Editing a minibinder against UbiX

The target is the flavin prenyltransferase UbiX.

Target sequence: MNRRLVVGISGASGILYGVRLLEVLRDVPGWESHLVISRAAVRTLALELPEWPLEDVQGLADFVHDVEDLSAPLASGTFRTHGMAVVPCSMKTLSAVAQGYGGNLLTRAADVALKERRRLVLVPRESPLHLGHLKNMLSVTEMGAILVPPVVSFYLRPQSVLEVVDHTVGKVLELFGLEHALFRHWG

Starting binder: SEKEFKEFLEKEVEKILERVAKRNPEKVNKESKEKLYEFLEDFFKKNKGSIFFSFKGEKFYVERN

Predicted complex (target, then binder):
Amino acid sequence: MNRRLVVGISGASGILYGVRLLEVLRDVPGWESHLVISRAAVRTLALELPEWPLEDVQGLADFVHDVEDLSAPLASGTFRTHGMAVVPCSMKTLSAVAQGYGGNLLTRAADVALKERRRLVLVPRESPLHLGHLKNMLSVTEMGAILVPPVVSFYLRPQSVLEVVDHTVGKVLELFGLEHALFRHWG
Amino acid sequence: SEKEFKEFLEKEVEKILERVAKRNPEKVNKESKEKLYEFLEDFFKKNKGSIFFSFKGEKFYVERN
């Protein structure tokens, strides 16, 4: 039986983190990805990665769901998943999760993950931060979400942007028991 | 009935996989068939209605009346 990971991509800088997570998951036996990409993230994709057409990013996932389709299976707790990663997680998405406001499929799927006690991992990207951002981060953490800010670990001496990205993607994968997936991609 | 449900699922999965195979035959295998069947089964065992989704790079609409 395949394990389902919901992957949300929201409108914060760092779309490459989401794309890279999908690339790694594509080749993991026994796992399938369910992509929801926000409208803001589509715009950020075009700005940050113009060499990546939206259809190519969507093609990395096993399934893609429309962010506006609240009738999709992801909107219901009875559709079983092994959790959700939001990569990157915008401050708008963070605040919606903190308040339990599922106004679109991406935020609704995150809300479902929390209420069903499934793992929810958020990769928040914003700098600088103000008090409202920090309060929302505290709130989702108290609700059981795990924050993985994309902090660069310079002591690992990265030699490329992709190595920096893979360190954060590796942390996300570890939280789902998938740390070995990166080794398959590098040999 | 449960028999009618299984026949519905088998019919819809077959139609989807045939369309995927026409464009990307390498994306149709035992694993992709199982993913699709379980996805539709999990949704439609509690719902009559319709679903839109993309699978293997193509868009689909499936309805259970």
């Amino acid at each position: 039986m395949n394990r389902r990971l919901v992957v949300g991509i929201s409108g914060a800088s760092g779309i490459l983190y989401g794309v890279r997570l999908l690339e790694v998951l594509r080749d993991v036996p026994g796992w399938e990805s369910h992509l929801v990409i926000s409208r803001a993230a589509v715009r950020t994709l075009a700005l940050e990665l113009p060499e990546w057409p939206l259809e190519d990013v969507q093609g990395l996932a096993d399934f893609v769901h429309d962010v506006e389709d609240l009738s999709a299976p992801l909107a219901s707790g009875t559709f079983r998943t092994h959790g959700m990663a939001v990569v990157p997680c915008s401050m708008k998405t963070l605040s919606a999760v903190a308040q339990g406001y599922g106004g679109n499929l991406l935020t609704r799927a995150a809300d479902v993950a929390l209420k069903e006690r499934r793992r929810l991992v958020l990769v928040p990207r914003e700098s600088p931060l103000h008090l409202g951002h920090l309060k929302n981060m505290l709130s989702v953490t108290e609700m059981g979400a795990i924050l993985v800010p994309p902090v660069v670990s310079f002591y690992l001496r990265p030699q490329s942007v992709l190595e920096v990205v893979d360190h954060t993607v590796g942390k996300v994968l570890e939280l789902f028991g998938l740390e070995h997936a990166l080794f398959r991609h590098w040999g | 009935s449960e028999k009618e449900f299984k026949e519905f699922l088998e019919k819809e999965v077959e139609k989807i996989l045939e369309r995927v195979a026409k464009r990307n035959p390498e994306k149709v295998n035992k694993e992709s068939k199982e993913k699709l069947y379980e996805f539709l089964e999990d949704f439609f065992k509690k719902n009559k209605g319709s679903i839109f989704f993309s699978f293997k790079g193509e868009k689909f609409y499936v309805e259970r009346n």

All structures and binding outcomes here come from computed models of the complex, and none has been measured.

Problem. Should a mutant with histidine in place of the binder's Glu31 be a priority to make?

Solution. No, predicted binding falls. Glu31, in the binder's second helix, only grazes the target's Pro29 and Gly30, yet with histidine the binder has no reliable placement on the target. Such light contact does not explain the loss, and the starting design stays.

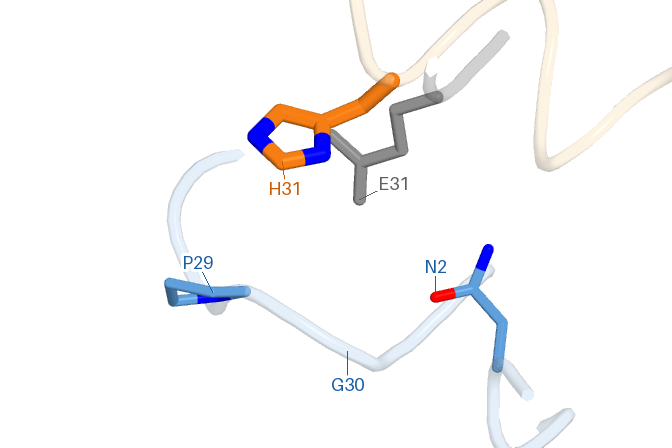
Histidine in place of Glu31 near the target's Asn2, Pro29 and Gly30, with the old side chain gray, the new one orange and target residues blue. In every panel, a dashed line is a polar contact in that particular model; the text goes by what most predictions agree on, which may be fewer bonds.

Problem. Is asparagine in place of the binder's Asp42 likely to hurt the interaction?

Solution. Yes, it is predicted to hurt badly. Asp42, in the second helix, forms a salt bridge with the target's Arg4 and rests against Phe79. Asparagine is similar in size but neutral, and the mutant has no dependable docking position. The negative charge facing Arg4 is probably what matters, and the edit is dropped.

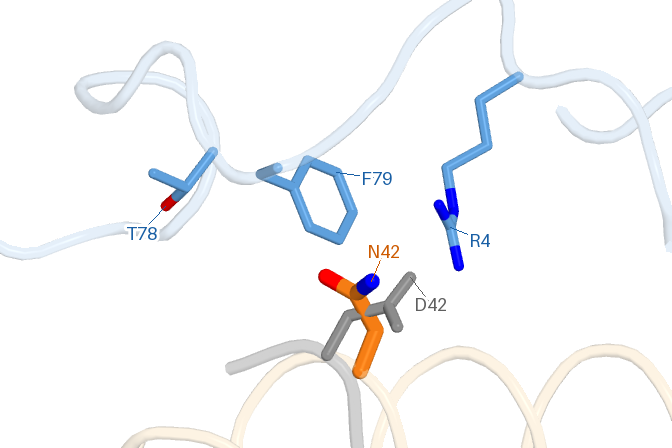
Asparagine in place of Asp42, with the target's Arg4, Thr78 and Phe79.

Problem. True or false: a mutant with methionine in place of the binder's Phe39 and lysine in place of its Phe55 would outperform the best design so far.

Solution. False, it is predicted to do far worse. From the second helix, Phe39 nestles among the target's His34, Phe63, His65, Pro73 and Phe79, while Phe55, on the binder's first strand, also meets Phe63. The mutant cannot be placed with confidence. Flexible methionine may fill the site less well than a flat ring, and lysine brings charge to an oily contact, but the effects cannot be separated. Neither edit is kept.

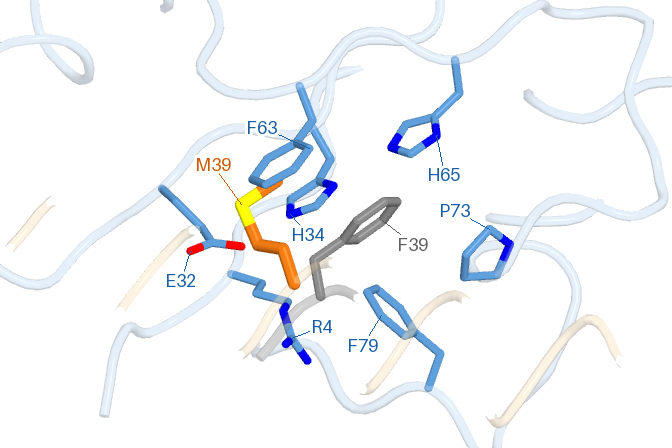
Methionine in place of Phe39, laid onto the earlier design's pose, with target residues including His34, Phe63, His65, Pro73 and Phe79.

Problem. Does glutamate in place of the binder's Lys30 deserve priority?

Solution. Yes, predicted binding rises. Neither side chain makes a lasting contact with the target from this spot in the second helix, so contacts do not explain the gain. The charge reversal might act through the binder's own fold or through longer-range electrostatics. This mutant becomes the best design so far.

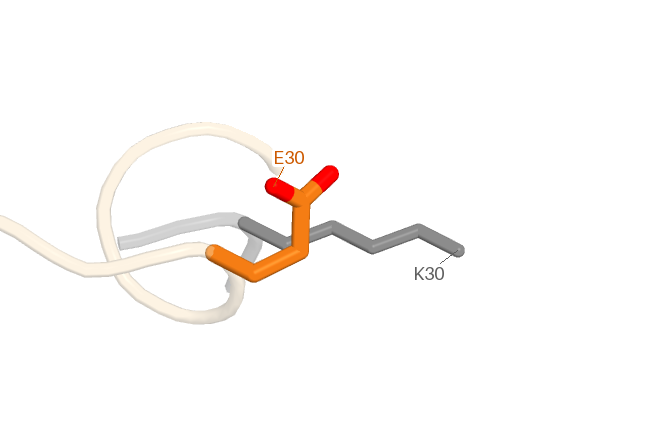
Glutamate in place of Lys30, with no target residue near enough to draw.

Problem. Would glutamine in place of the binder's Glu38, together with valine in place of its Asp42, harm the interaction?

Solution. Yes, the predicted harm is large. In the best design so far, Glu38 hydrogen-bonds through its backbone to the target's Arg4, and Asp42, a helical turn away, pairs with the same arginine and touches Phe79. With both acids gone, the binding mode is uncertain. Losing the salt bridge could be enough, as the asparagine mutant suggests, but Glu38's share is unknown. Both edits are discarded.

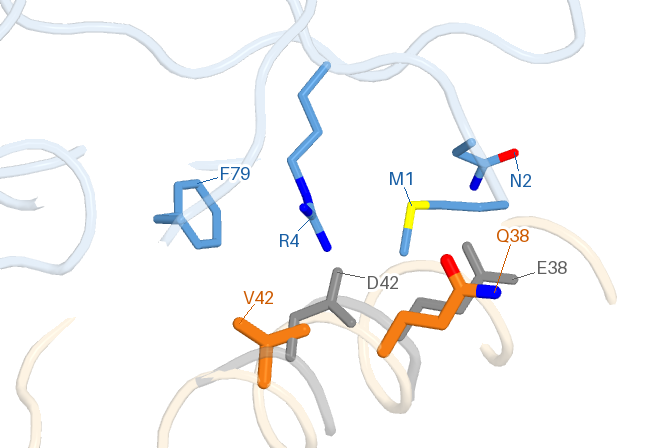
Glutamine in place of Glu38 and valine in place of Asp42, with the target's Met1, Asn2, Arg4 and Phe79.

Problem. True or false: glutamate in place of the binder's Asp42 would beat the best design so far.

Solution. False, the two roughly tie in the prediction. Glutamate preserves the salt bridge to the target's Arg4 and the contact with Phe79. The longer side chain also reaches the target's Arg80 and hydrogen-bonds to its backbone, with no net benefit. Charge seems to count for more than length here, and Asp42 stays.

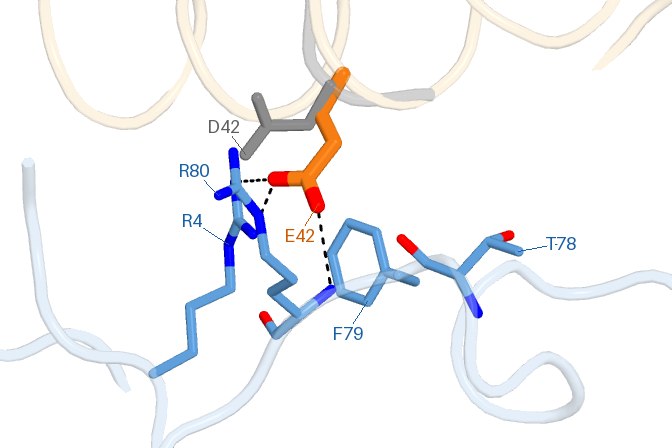
Glutamate in place of Asp42, with the target's Arg4, Thr78, Phe79 and Arg80.

Problem. Should tryptophan in place of the binder's Phe39, combined with arginine in place of its Lys56, go high on the list to make?

Solution. No, predicted binding falls sharply. Phe39 occupies the largely aromatic patch around the target's Phe63 and Phe79. Lys56, in a binder loop, meets the target's Asp62 through both a backbone hydrogen bond and a salt bridge. The mutant finds no convincing fit. Arginine retains the positive charge, so tryptophan's bulk is the likelier cause, though neither edit is tested alone. Both are set aside.

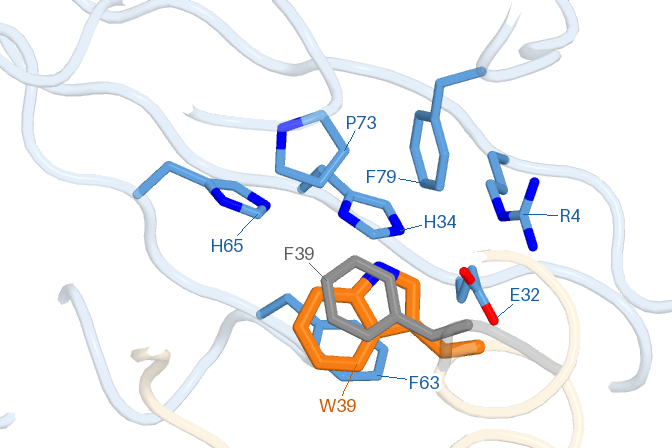
Tryptophan in place of Phe39, with target residues including His34, Phe63, His65, Pro73 and Phe79.

Problem. Is the interaction likely to suffer with glycine in place of the binder's Phe39 and tyrosine in place of its Phe55?

Solution. Yes, it is expected to suffer greatly. Both original rings lie against the target's Phe63, and the mutant's position on the target is unresolved. Glycine removes the Phe39 ring and tends to loosen a helix, while tyrosine adds a polar hydroxyl. This mutant alone cannot apportion the loss, and it is not carried forward.

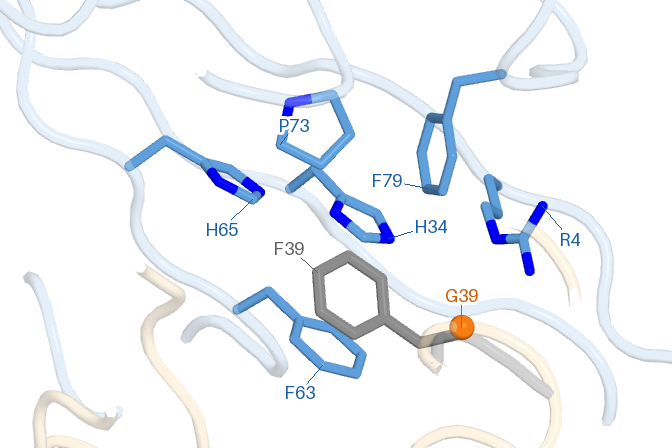
Glycine in place of Phe39, laid onto the earlier design's pose, with target residues including His34, Phe63, His65, Pro73 and Phe79.

Problem. True or false: tyrosine in place of the binder's Phe55, on its own, would outperform the best design so far.

Solution. False, its predicted binding is far weaker. Phe55 leans on the target's Phe63, and one added hydroxyl leaves the modelled complex unreliable. The position probably needs a nonpolar side chain, which would also fit the earlier lysine result. This edit could account for the previous loss without any contribution from glycine. Phe55 stays.

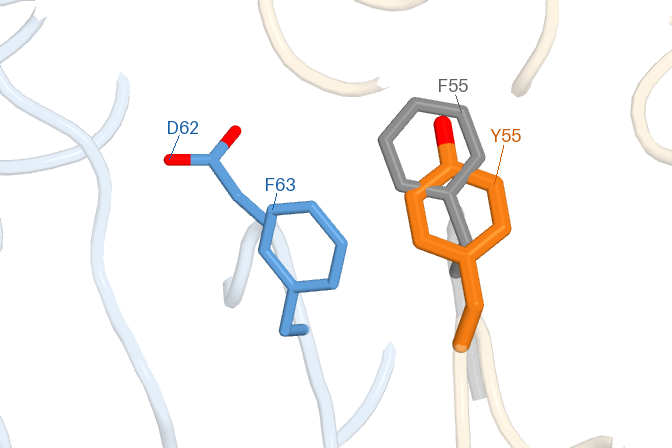
Tyrosine in place of Phe55, with the target's Asp62 and Phe63.

Problem. Is glutamine in place of the binder's Ser54 worth prioritizing?

Solution. Yes, binding is predicted to strengthen. Ser54, on the first strand, lies against the target's Val64 and shares a backbone hydrogen bond with it, as paired strands do. Glutamine keeps both contacts, so no new interaction explains the gain, although a longer side chain may cover its neighbour better. The mutant, which also carries Glu30, is now the best design so far.

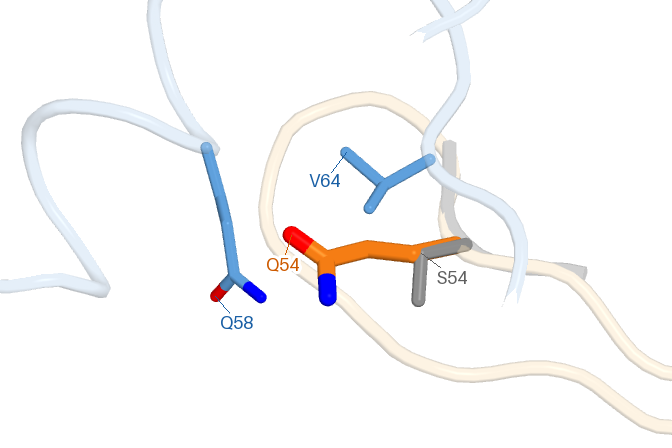
Glutamine in place of Ser54, with the target's Gln58 and Val64.

Problem. Would leucine in place of the binder's Glu34 weaken the interaction?

Solution. Yes, the prediction is that it would. Glu34, in the second helix, just brushes the target's Asn2, and leucine holds no consistent contact. A greasy side chain may be ill suited to this polar fringe, but the contacts say little about why. Glu34 is retained.

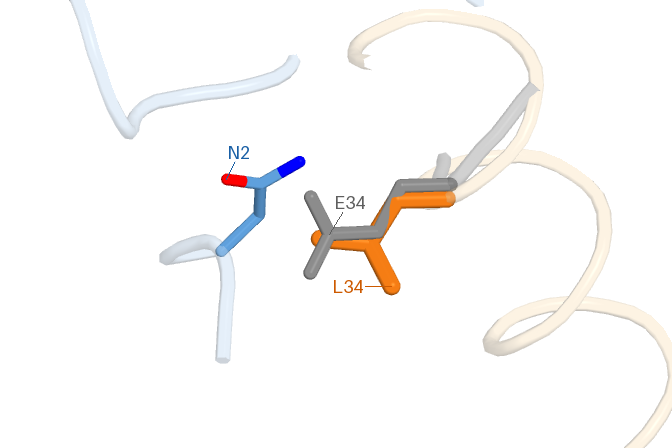
Leucine in place of Glu34, with the target's Asn2.

Problem. True or false: with Gln54 now present, glutamate in place of the binder's Asp42 would outperform the best design so far.

Solution. False, the predictions are again about level. Glutamate keeps the contacts with the target's Arg4 and Phe79, and adds a salt bridge to Arg80 and a hydrogen bond to that residue's backbone. Meanwhile the binder's Glu38 loses its backbone hydrogen bond to Arg4, which may offset the additions. Asp42 remains.

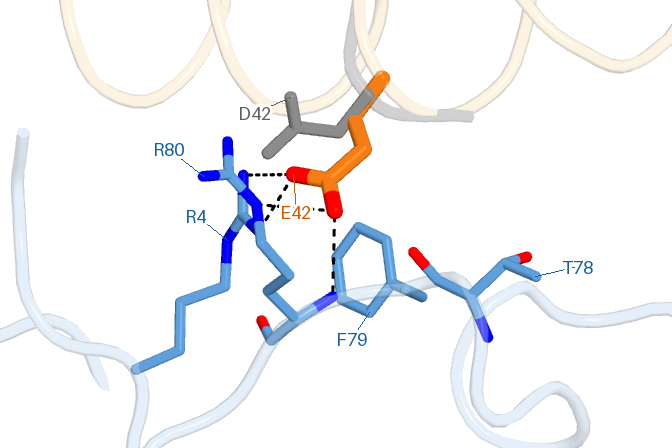
Glutamate in place of Asp42, with the target's Arg4, Thr78, Phe79 and Arg80.

Problem. Should priority go to a mutant with alanine in place of the binder's Ser32 and tyrosine in place of its Arg64?

Solution. Yes, predicted binding improves. Position 32 is in the second helix and position 64 in the second strand, and neither keeps steady contact with the target before or after. Elsewhere, the binder's Asp42 now sits snugly against the target's Arg4. Alanine favors helices and tyrosine suits strands, so a steadier fold is plausible, but neither edit can be credited alone. Both join the best design so far.

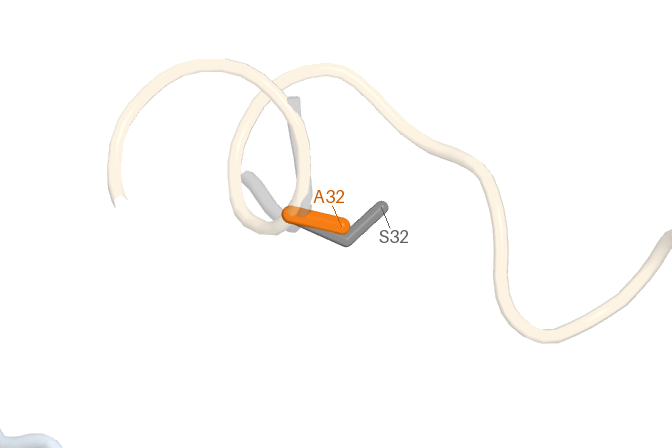
Alanine in place of Ser32, with no target residue near enough to draw.

Problem. Is arginine in place of the binder's Leu36 likely to damage the interaction?

Solution. Yes, severe damage is predicted. Leu36, in the second helix, makes only glancing contact with the target's Phe63, yet the arginine mutant has no trustworthy bound arrangement. A long, charged side chain may disturb the nonpolar packing nearby. The edit is dropped.

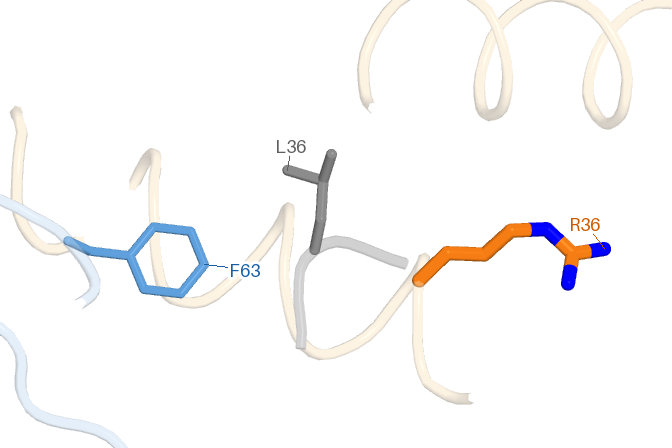
Arginine in place of Leu36, laid onto the earlier design's pose, with the target's Phe63.

Problem. True or false: alanine in place of the binder's Leu36 would beat the best design so far.

Solution. False, they are predicted to be about even. Alanine skims the target's Phe63 much as leucine does. Leucine's bulk therefore seems dispensable, and arginine's trouble probably lies in the charge or length it introduces. Leu36 stays.

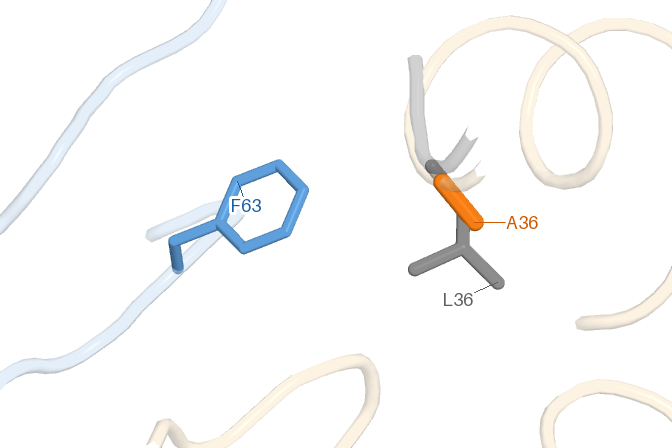
Alanine in place of Leu36, with the target's Phe63.

The best design overall carries Glu30, Ala32, Gln54 and Tyr64. It is predicted to bind far better than the starting design, with a confidently modelled interface.

Final binder: SEKEFKEFLEKEVEKILERVAKRNPEKVNEEAKEKLYEFLEDFFKKNKGSIFFQFKGEKFYVEYN

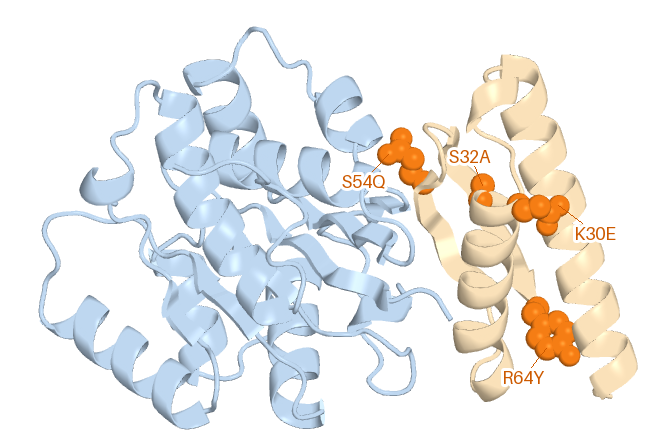
The whole final complex, with the target pale blue, the binder pale orange and the side chains that differ from the start as orange spheres.

For this target, the predictions favor a nonpolar cluster around its Phe63, Pro73 and Phe79, supplied by the binder's Phe39, Phe43, Ile51, Phe53 and Phe55. Position 55 does best with phenylalanine rather than tyrosine. Phe39 is also worth preserving, although it is only ever edited alongside another residue. Nearby position 36 accepts leucine or alanine, but arginine is best avoided.

Around that cluster, the predictions favor an acid of either length at binder position 42, facing the target's Arg4, and a strand paired with the target's Val64, with glutamine preferred to serine at binder position 54. The binder's Lys35 forms a salt bridge with the target's Asp62, though no edit tests it. Away from direct contact, the models prefer Glu30 and the combination of Ala32 and Tyr64. They disfavor neutralizing position 42, and putting histidine at 31 or leucine at 34.